User: A cysteine sits in a loop of this target, with a second close by in a helix, the pairing typical of metal-binding HMA domains. The target is an HMA domain-containing protein from Microcystis, possibly just one domain of it, and the binder is an 88-residue minibinder.

Target: MLVFSYKVTEVTTMTITLKVPSIACEGCANTITKAINNQQPAAQISVDVANKIVTVETTASRAEIAQWISEVGHTVESGSES

Starting binder: EINFEFDTPADFSAAATELIERREANRGSLPEFRRHLRRFQDARPRVVRNFDRELEGRVDEERRERLRQLVEEEMDAIIEELRRRARS

Computed backbone of the complex, before any changes:
């Protein structure tokens, strides 16, 4: 494990899955995607609107992703981990 | 039963989910659905103000504006989805 001051790309990309029961439609999915991409433009987000699941490939922690989702008014269920 | 006394974007989205599911299950009448839709439209400004006020002083002004815009866009998309489903 190594962290370098200026290069963090592709080193610790993880797949994070969160349950977000407040997702109503594709508009919600777009907002969540933009909220995360505002912080990490390279993050890849997939949203399953029917099941209320957000999947993110990112270098950020689960806590950071959950925080950014909550900042746009969505609720992330705790205890959903993968 | 749908809670129309929502104060937050999360409540707004959750209530919209319930209304959409009711429509897809063909439960309730179309006039009733349209009455509910108007409540979302009427609530939009209040929910945005509450959200914006909650952010005041907690994030910088640029970030606050971006988050508010995202929430406004989301609420507009939700309302448009509800309007689309009211056309039957």
């Amino acid at each position: 494990m190594l962290v370098f001051s200026y290069k963090v790309t592709e080193v610790t990309t993880m797949t994070i899955t969160l349950k977000v029961p407040s997702i109503a439609c594709e508009g919600c999915a777009n907002t969540i995607t933009k909220a995360i991409n505002n912080q990490q433009p390279a993050a890849q987000i997939s949203v399953d609107v029917a099941n209320k699941i957000v999947t993110v490939e990112t270098t950020a922690s689960r806590a950071e992703i959950a925080q950014w989702i909550s900042e746009v008014g969505h609720t992330v269920e705790s205890g959903s981990e993968s | 039963e749908i809670n129309f006394e929502f104060d937050t974007p999360a409540d707004f989205s959750a209530a919209a989910t319930e209304l959409i599911e009711r429509r897809e299950a063909n439960r309730g009448s179309l006039p009733e659905f349209r009455r509910h839709l108007r409540r979302f439209q009427d609530a939009r400004p209040r929910v945005v103000r509450n959200f914006d006020r909650e952010l005041e002083g907690r994030v910088d002004e640029e970030r606050r504006e971006r988050l508010r815009q995202l929430v406004e866009e989301e609420m507009d998309a939700i309302i448009e989805e509800l309007r689309r489903r009211a056309r039957s």

How do they fit together?

Advisor: All structures and binding effects here are predictions from modelled interfaces, not measurements. The binder's first helix meets the target's loops around S22 and G73. Its third helix runs past the target's cysteines, C25 and C28, and on to K34, E71 and V72. Each candidate is compared with the parent, the best design so far.

User: What do A77N and I78W do together, in the binder's third helix?

Advisor: The candidate ranks far lower. Binder A77 grazed the target's C25 and G27, and I78 rested against C28. Now the model cannot place the binder reliably. Larger side chains may crowd the cysteines, but neither mutation can be singled out.

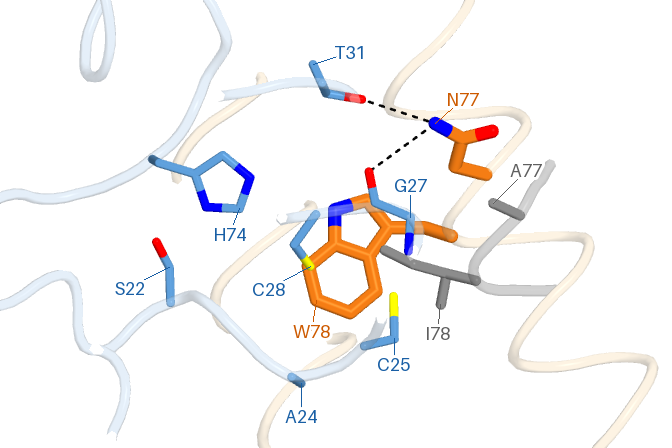
Binder mutations A77N and I78W near target C25, G27 and C28, with old side chains gray, new ones orange and target residues blue. These views use one predicted model apiece and draw its polar contacts as dashes; only those that persist from model to model count as bonds in the text.

User: And L70N, in the same helix?

Advisor: Predicted binding is greatly reduced. The leucine lay against the target's K34, A35 and V72, and with asparagine no dependable arrangement emerges. A polar amide probably suits this mostly nonpolar surface poorly.

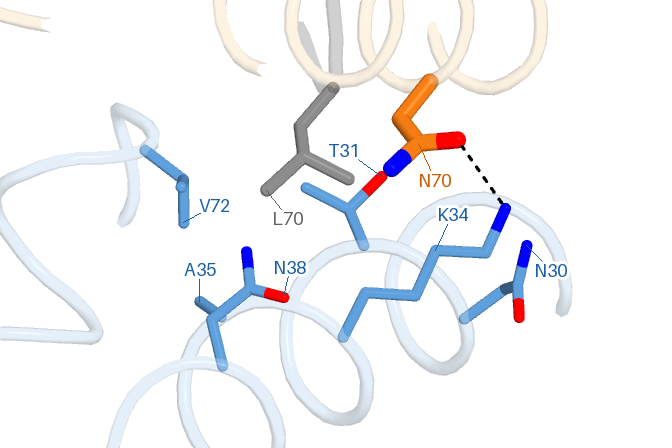
L70N beside target K34, A35 and V72.

User: What about E74Q, one turn along?

Advisor: Predicted affinity rises sharply, and this becomes the parent. Like glutamate, glutamine touches the target's C28, T31 and H74 and hydrogen-bonds to that histidine. It also bonds to the backbone of V72, plausibly because its amide can donate a hydrogen where a carboxylate cannot. Elsewhere, binder T17 gains a hydrogen bond to target A24's backbone, and binder E21 forms a salt bridge with target K52.

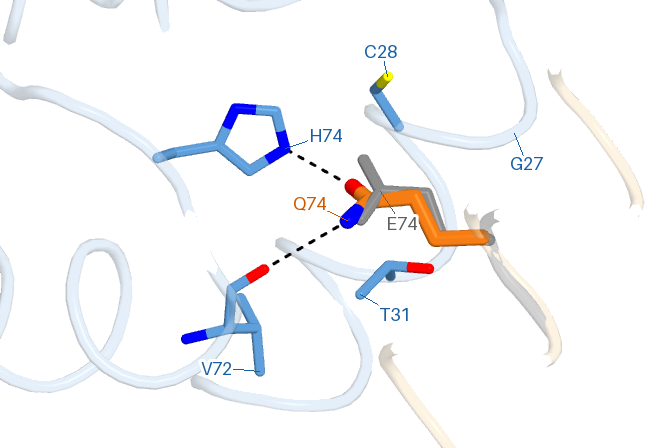
E74Q among target C28, T31, V72 and H74.

User: How does N26G, in a binder loop, compare?

Advisor: Predicted binding is essentially unchanged, so the parent stays. Neither residue makes lasting contact with the target.

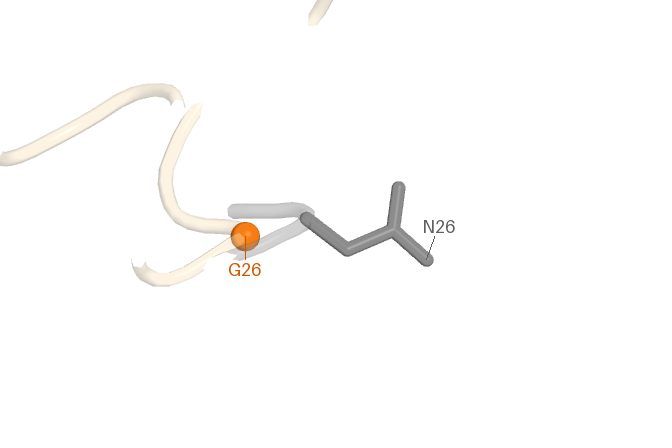
N26G, with no target residue close enough to draw.

User: And S13A, in the first helix?

Advisor: It is predicted to destabilize the complex considerably. Alanine still touches target S22, and binder P9 gains contact with G73, while T17 loses its bond to A24's backbone. The missing hydroxyl may matter, but the contacts do not clearly explain so large a drop.

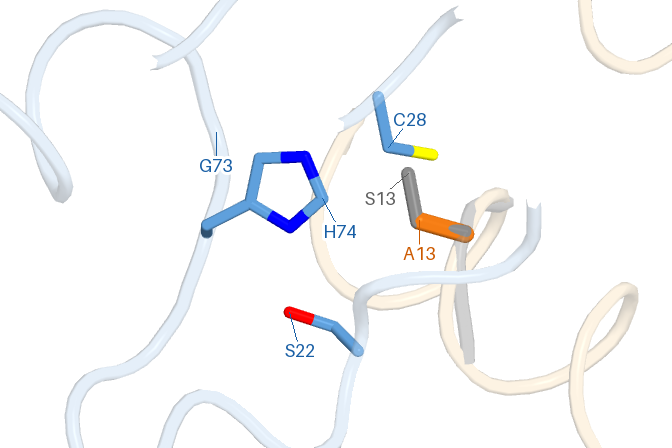
S13A near target S22, G73 and H74.

User: What happens with I78F, in the third helix?

Advisor: By the model, this candidate is much less likely to bind. The ring keeps contact with target C28 and reaches H74, and binder Q74 and A77 gain contacts too. However, T17 loses its backbone bonds to target I23 and A24, and binder F51 leaves E71. The extra bulk seems to shift how the binder sits.

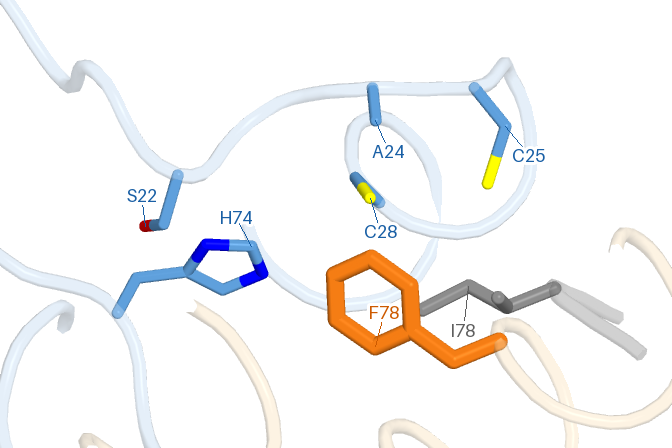
I78F beside target C28 and H74.

User: And T17A, back in the first helix?

Advisor: Predicted binding is improved, and the mutation is carried forward. Alanine gives up threonine's hydrogen bonds to the target's I23 and A24 backbone but still touches A24. Binder A10 now meets target H74 and A14 meets S22, although F51 loses E71. A smaller residue may let the helix settle closer, outweighing the lost bonds.

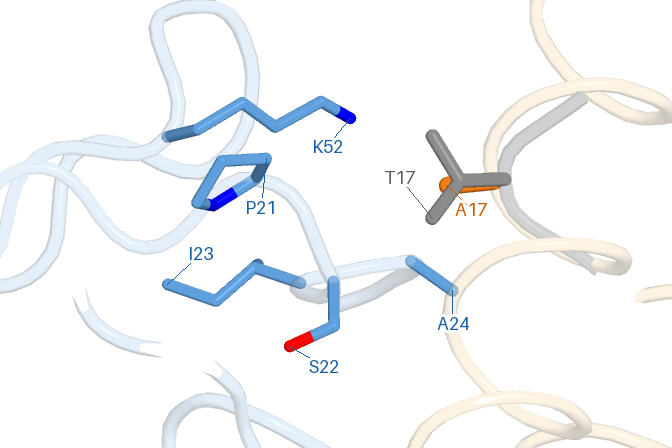
T17A facing target S22, I23 and A24.

User: How does Q74Y fare?

Advisor: Predicted affinity falls steeply. Tyrosine keeps glutamine's neighbours and its bond to target V72's backbone, but trades the hydrogen bond with H74 for one to G73's backbone. Binder A14 loses target S22, while P9, S13 and I78 gain contacts. The histidine bond or glutamine's slimmer shape may be worth more than those additions.

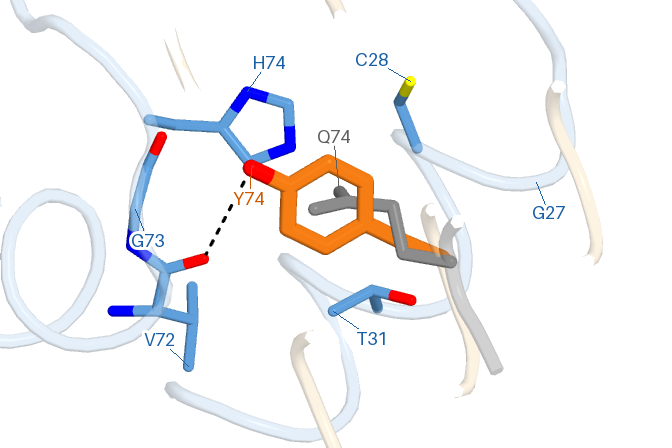
Q74Y among target C28, T31, V72, G73 and H74.

User: What about A77G?

Advisor: The candidate ranks far below the parent. Alanine only brushed the target's C25 and G27, glycine brushes just C25, and binder F51 regains E71. These small changes explain little. Glycine's tendency to loosen a helix is a possible cause.

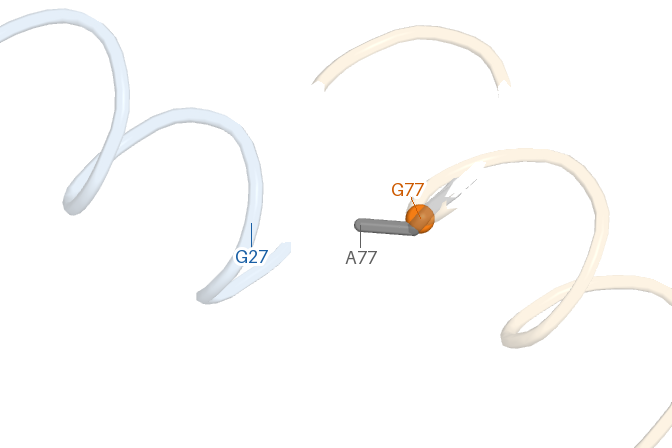
A77G opposite target G27.

User: And L67F, earlier in that helix?

Advisor: Predicted binding is reduced. Both side chains lie against target E71, but binder R63 loses its salt bridge to that glutamate. The ring may disturb the charge pair.

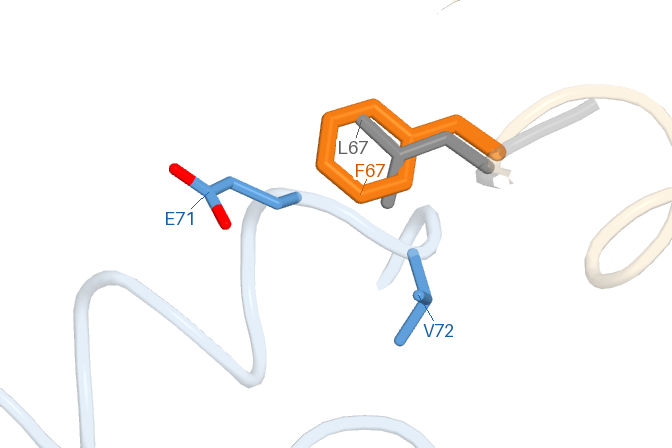
L67F near target E71 and V72.

User: What does L70N do in the current parent?

Advisor: It is predicted to destabilize the complex severely. Leucine sat against target K34 and V72, whereas asparagine only skims T31 and V72. Binder P9 picks up G73, but that apparently cannot replace the nonpolar contact.

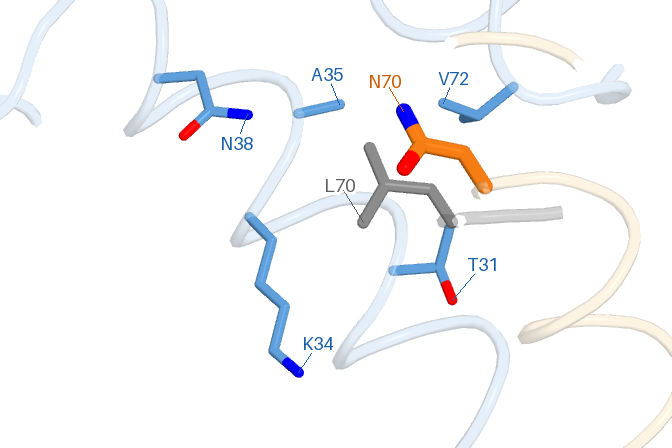
L70N near target T31, K34 and V72.

User: And L70R?

Advisor: Binding becomes far less likely, by the model. Arginine keeps target V72 but touches N38 instead of K34, and binder E73 loses its salt bridge with K34. A positive charge near that lysine may be unfavorable.

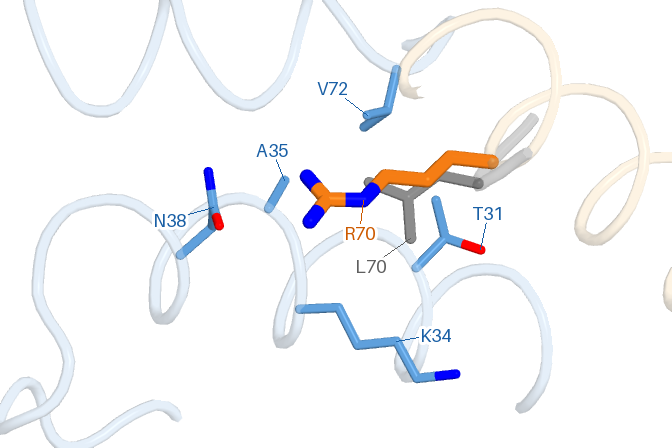
L70R near target K34, N38 and V72.

User: What about L70I?

Advisor: This also ranks far lower. Isoleucine retains only target V72, and binder E73 again loses its bridge to K34. Being nonpolar is apparently not enough. Leucine branches farther from the backbone, which may let it span both V72 and K34.

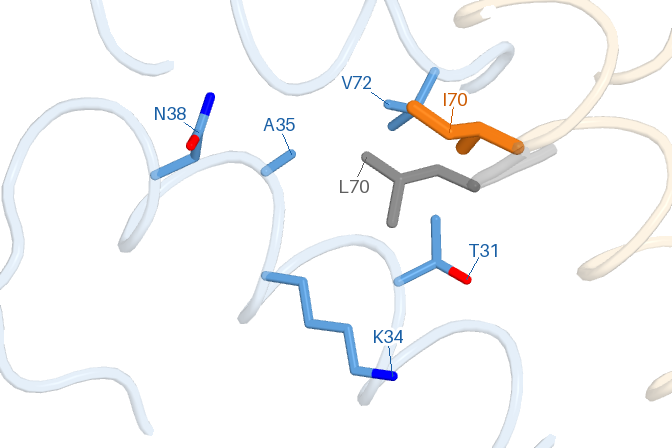
L70I near target K34 and V72.

User: How about A17L, in the first helix?

Advisor: Predicted affinity drops heavily. Leucine keeps target A24 and reaches K52, but binder E21 loses its salt bridge to that lysine. The A10 and A14 contacts that came with alanine vanish too. Among alanine, threonine and leucine, the smallest fares best, suggesting tight space.

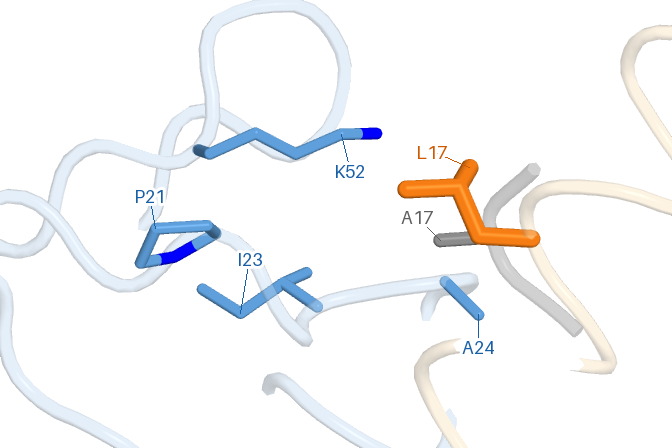
A17L beside target A24 and K52.

User: And E81R, late in the third helix?

Advisor: Predicted binding is sharply reduced. Glutamate rested against target C25, and with arginine the model finds no convincing placement. Length or reversed charge could be responsible, but there are no new contacts to judge by.

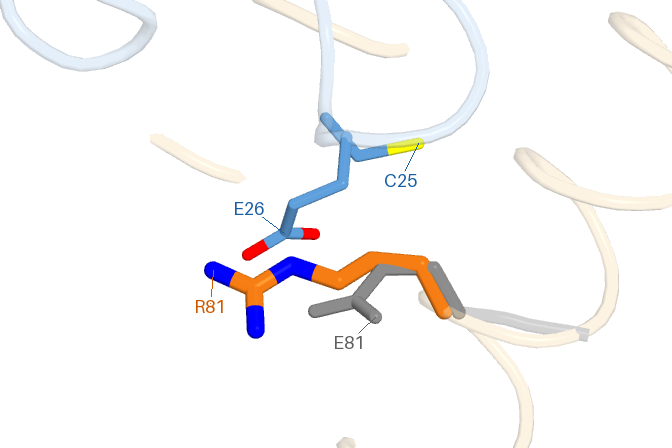
E81R near target C25 and E26.

User: What do R66L and M75Q do together, in that helix?

Advisor: They are predicted to stabilize the complex, and both enter the parent. Neither position had steady target contact before. Now L66 leans on target N38, while Q75 stays clear. Binder A10 gains contact with G73, S13 hydrogen-bonds to G73's backbone, and A17 reaches S22. Leucine may extend the nonpolar face beside L70, but the two mutations' effects cannot be separated.

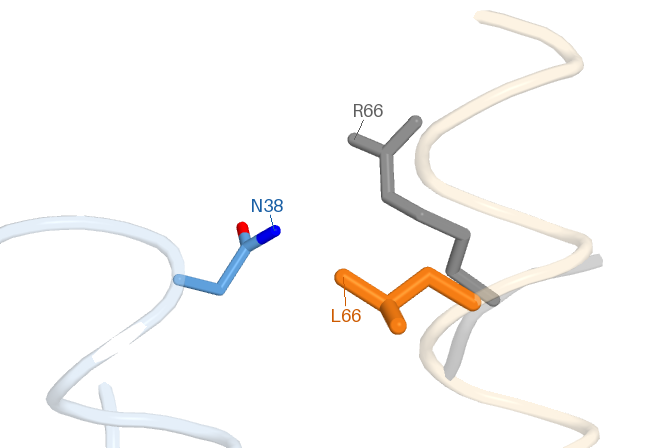
R66L beside target N38.

User: And R63E with L70I?

Advisor: The pair ranks much lower. Binder R63 hydrogen-bonded to target N38 and formed a salt bridge with E71, whereas glutamate puts like charges close together. Isoleucine touches T31 and V72, giving up K34 and A35. Binder L66 also loses N38, and A17 loses S22. Repulsion is plausible, but L70I alone fared badly in the previous parent, so R63E's share is unclear.

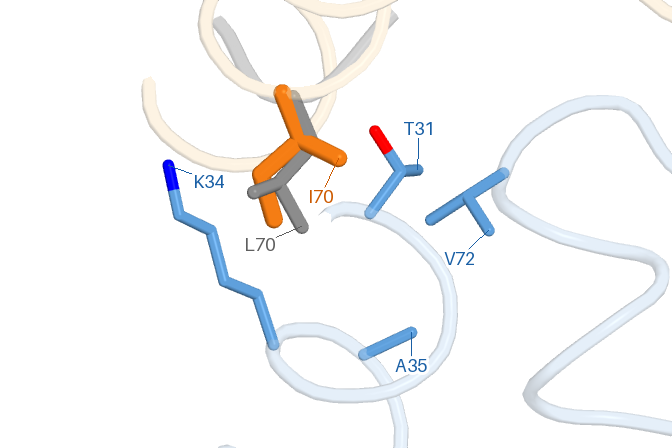
L70I near target T31, K34, A35 and V72.

User: Which design comes out best, and what does this target want?

Advisor: The best carries T17A, R66L, E74Q and M75Q. It ranks far above the start, with a confidently predicted interface.

Final binder: EINFEFDTPADFSAAAAELIERREANRGSLPEFRRHLRRFQDARPRVVRNFDRELEGRVDEERRELLRQLVEEQQDAIIEELRRRARS

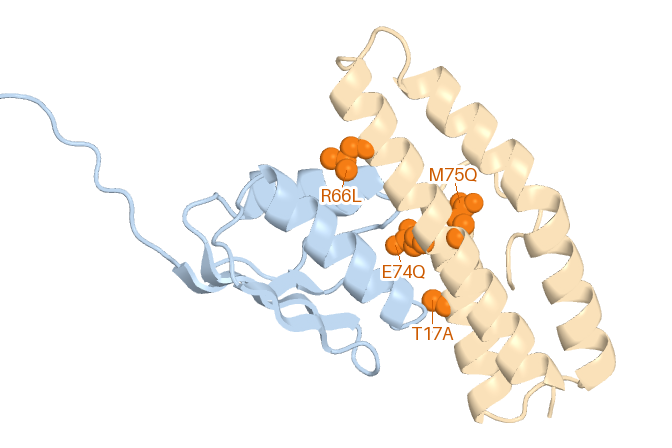
The final complex, target pale blue and binder pale orange, with side chains that differ from the start as orange spheres.

On the binder's third helix, the predictions favor leucine at 70, against target K34, A35 and V72, and glutamine at 74, hydrogen-bonding to target H74 and the V72 backbone. Near the cysteines they favor keeping binder A77, I78 and E81. On the first helix, they favor serine at 13 and a small residue at 17, close to the target's S22 to A24 loop.

Salt bridges surround these contacts, joining binder E21, R63 and E73 to target K52, E71 and K34, respectively. Binder L66 adds contact with target N38, though its benefit is seen only together with Q75.

The predictions disfavor aromatic rings at binder positions 67, 74 and 78, leucine at 17, glycine at 77, arginine at 81, and every replacement tried for L70. Overall, they favor close-fitting side chains that leave the neighbouring salt bridges intact.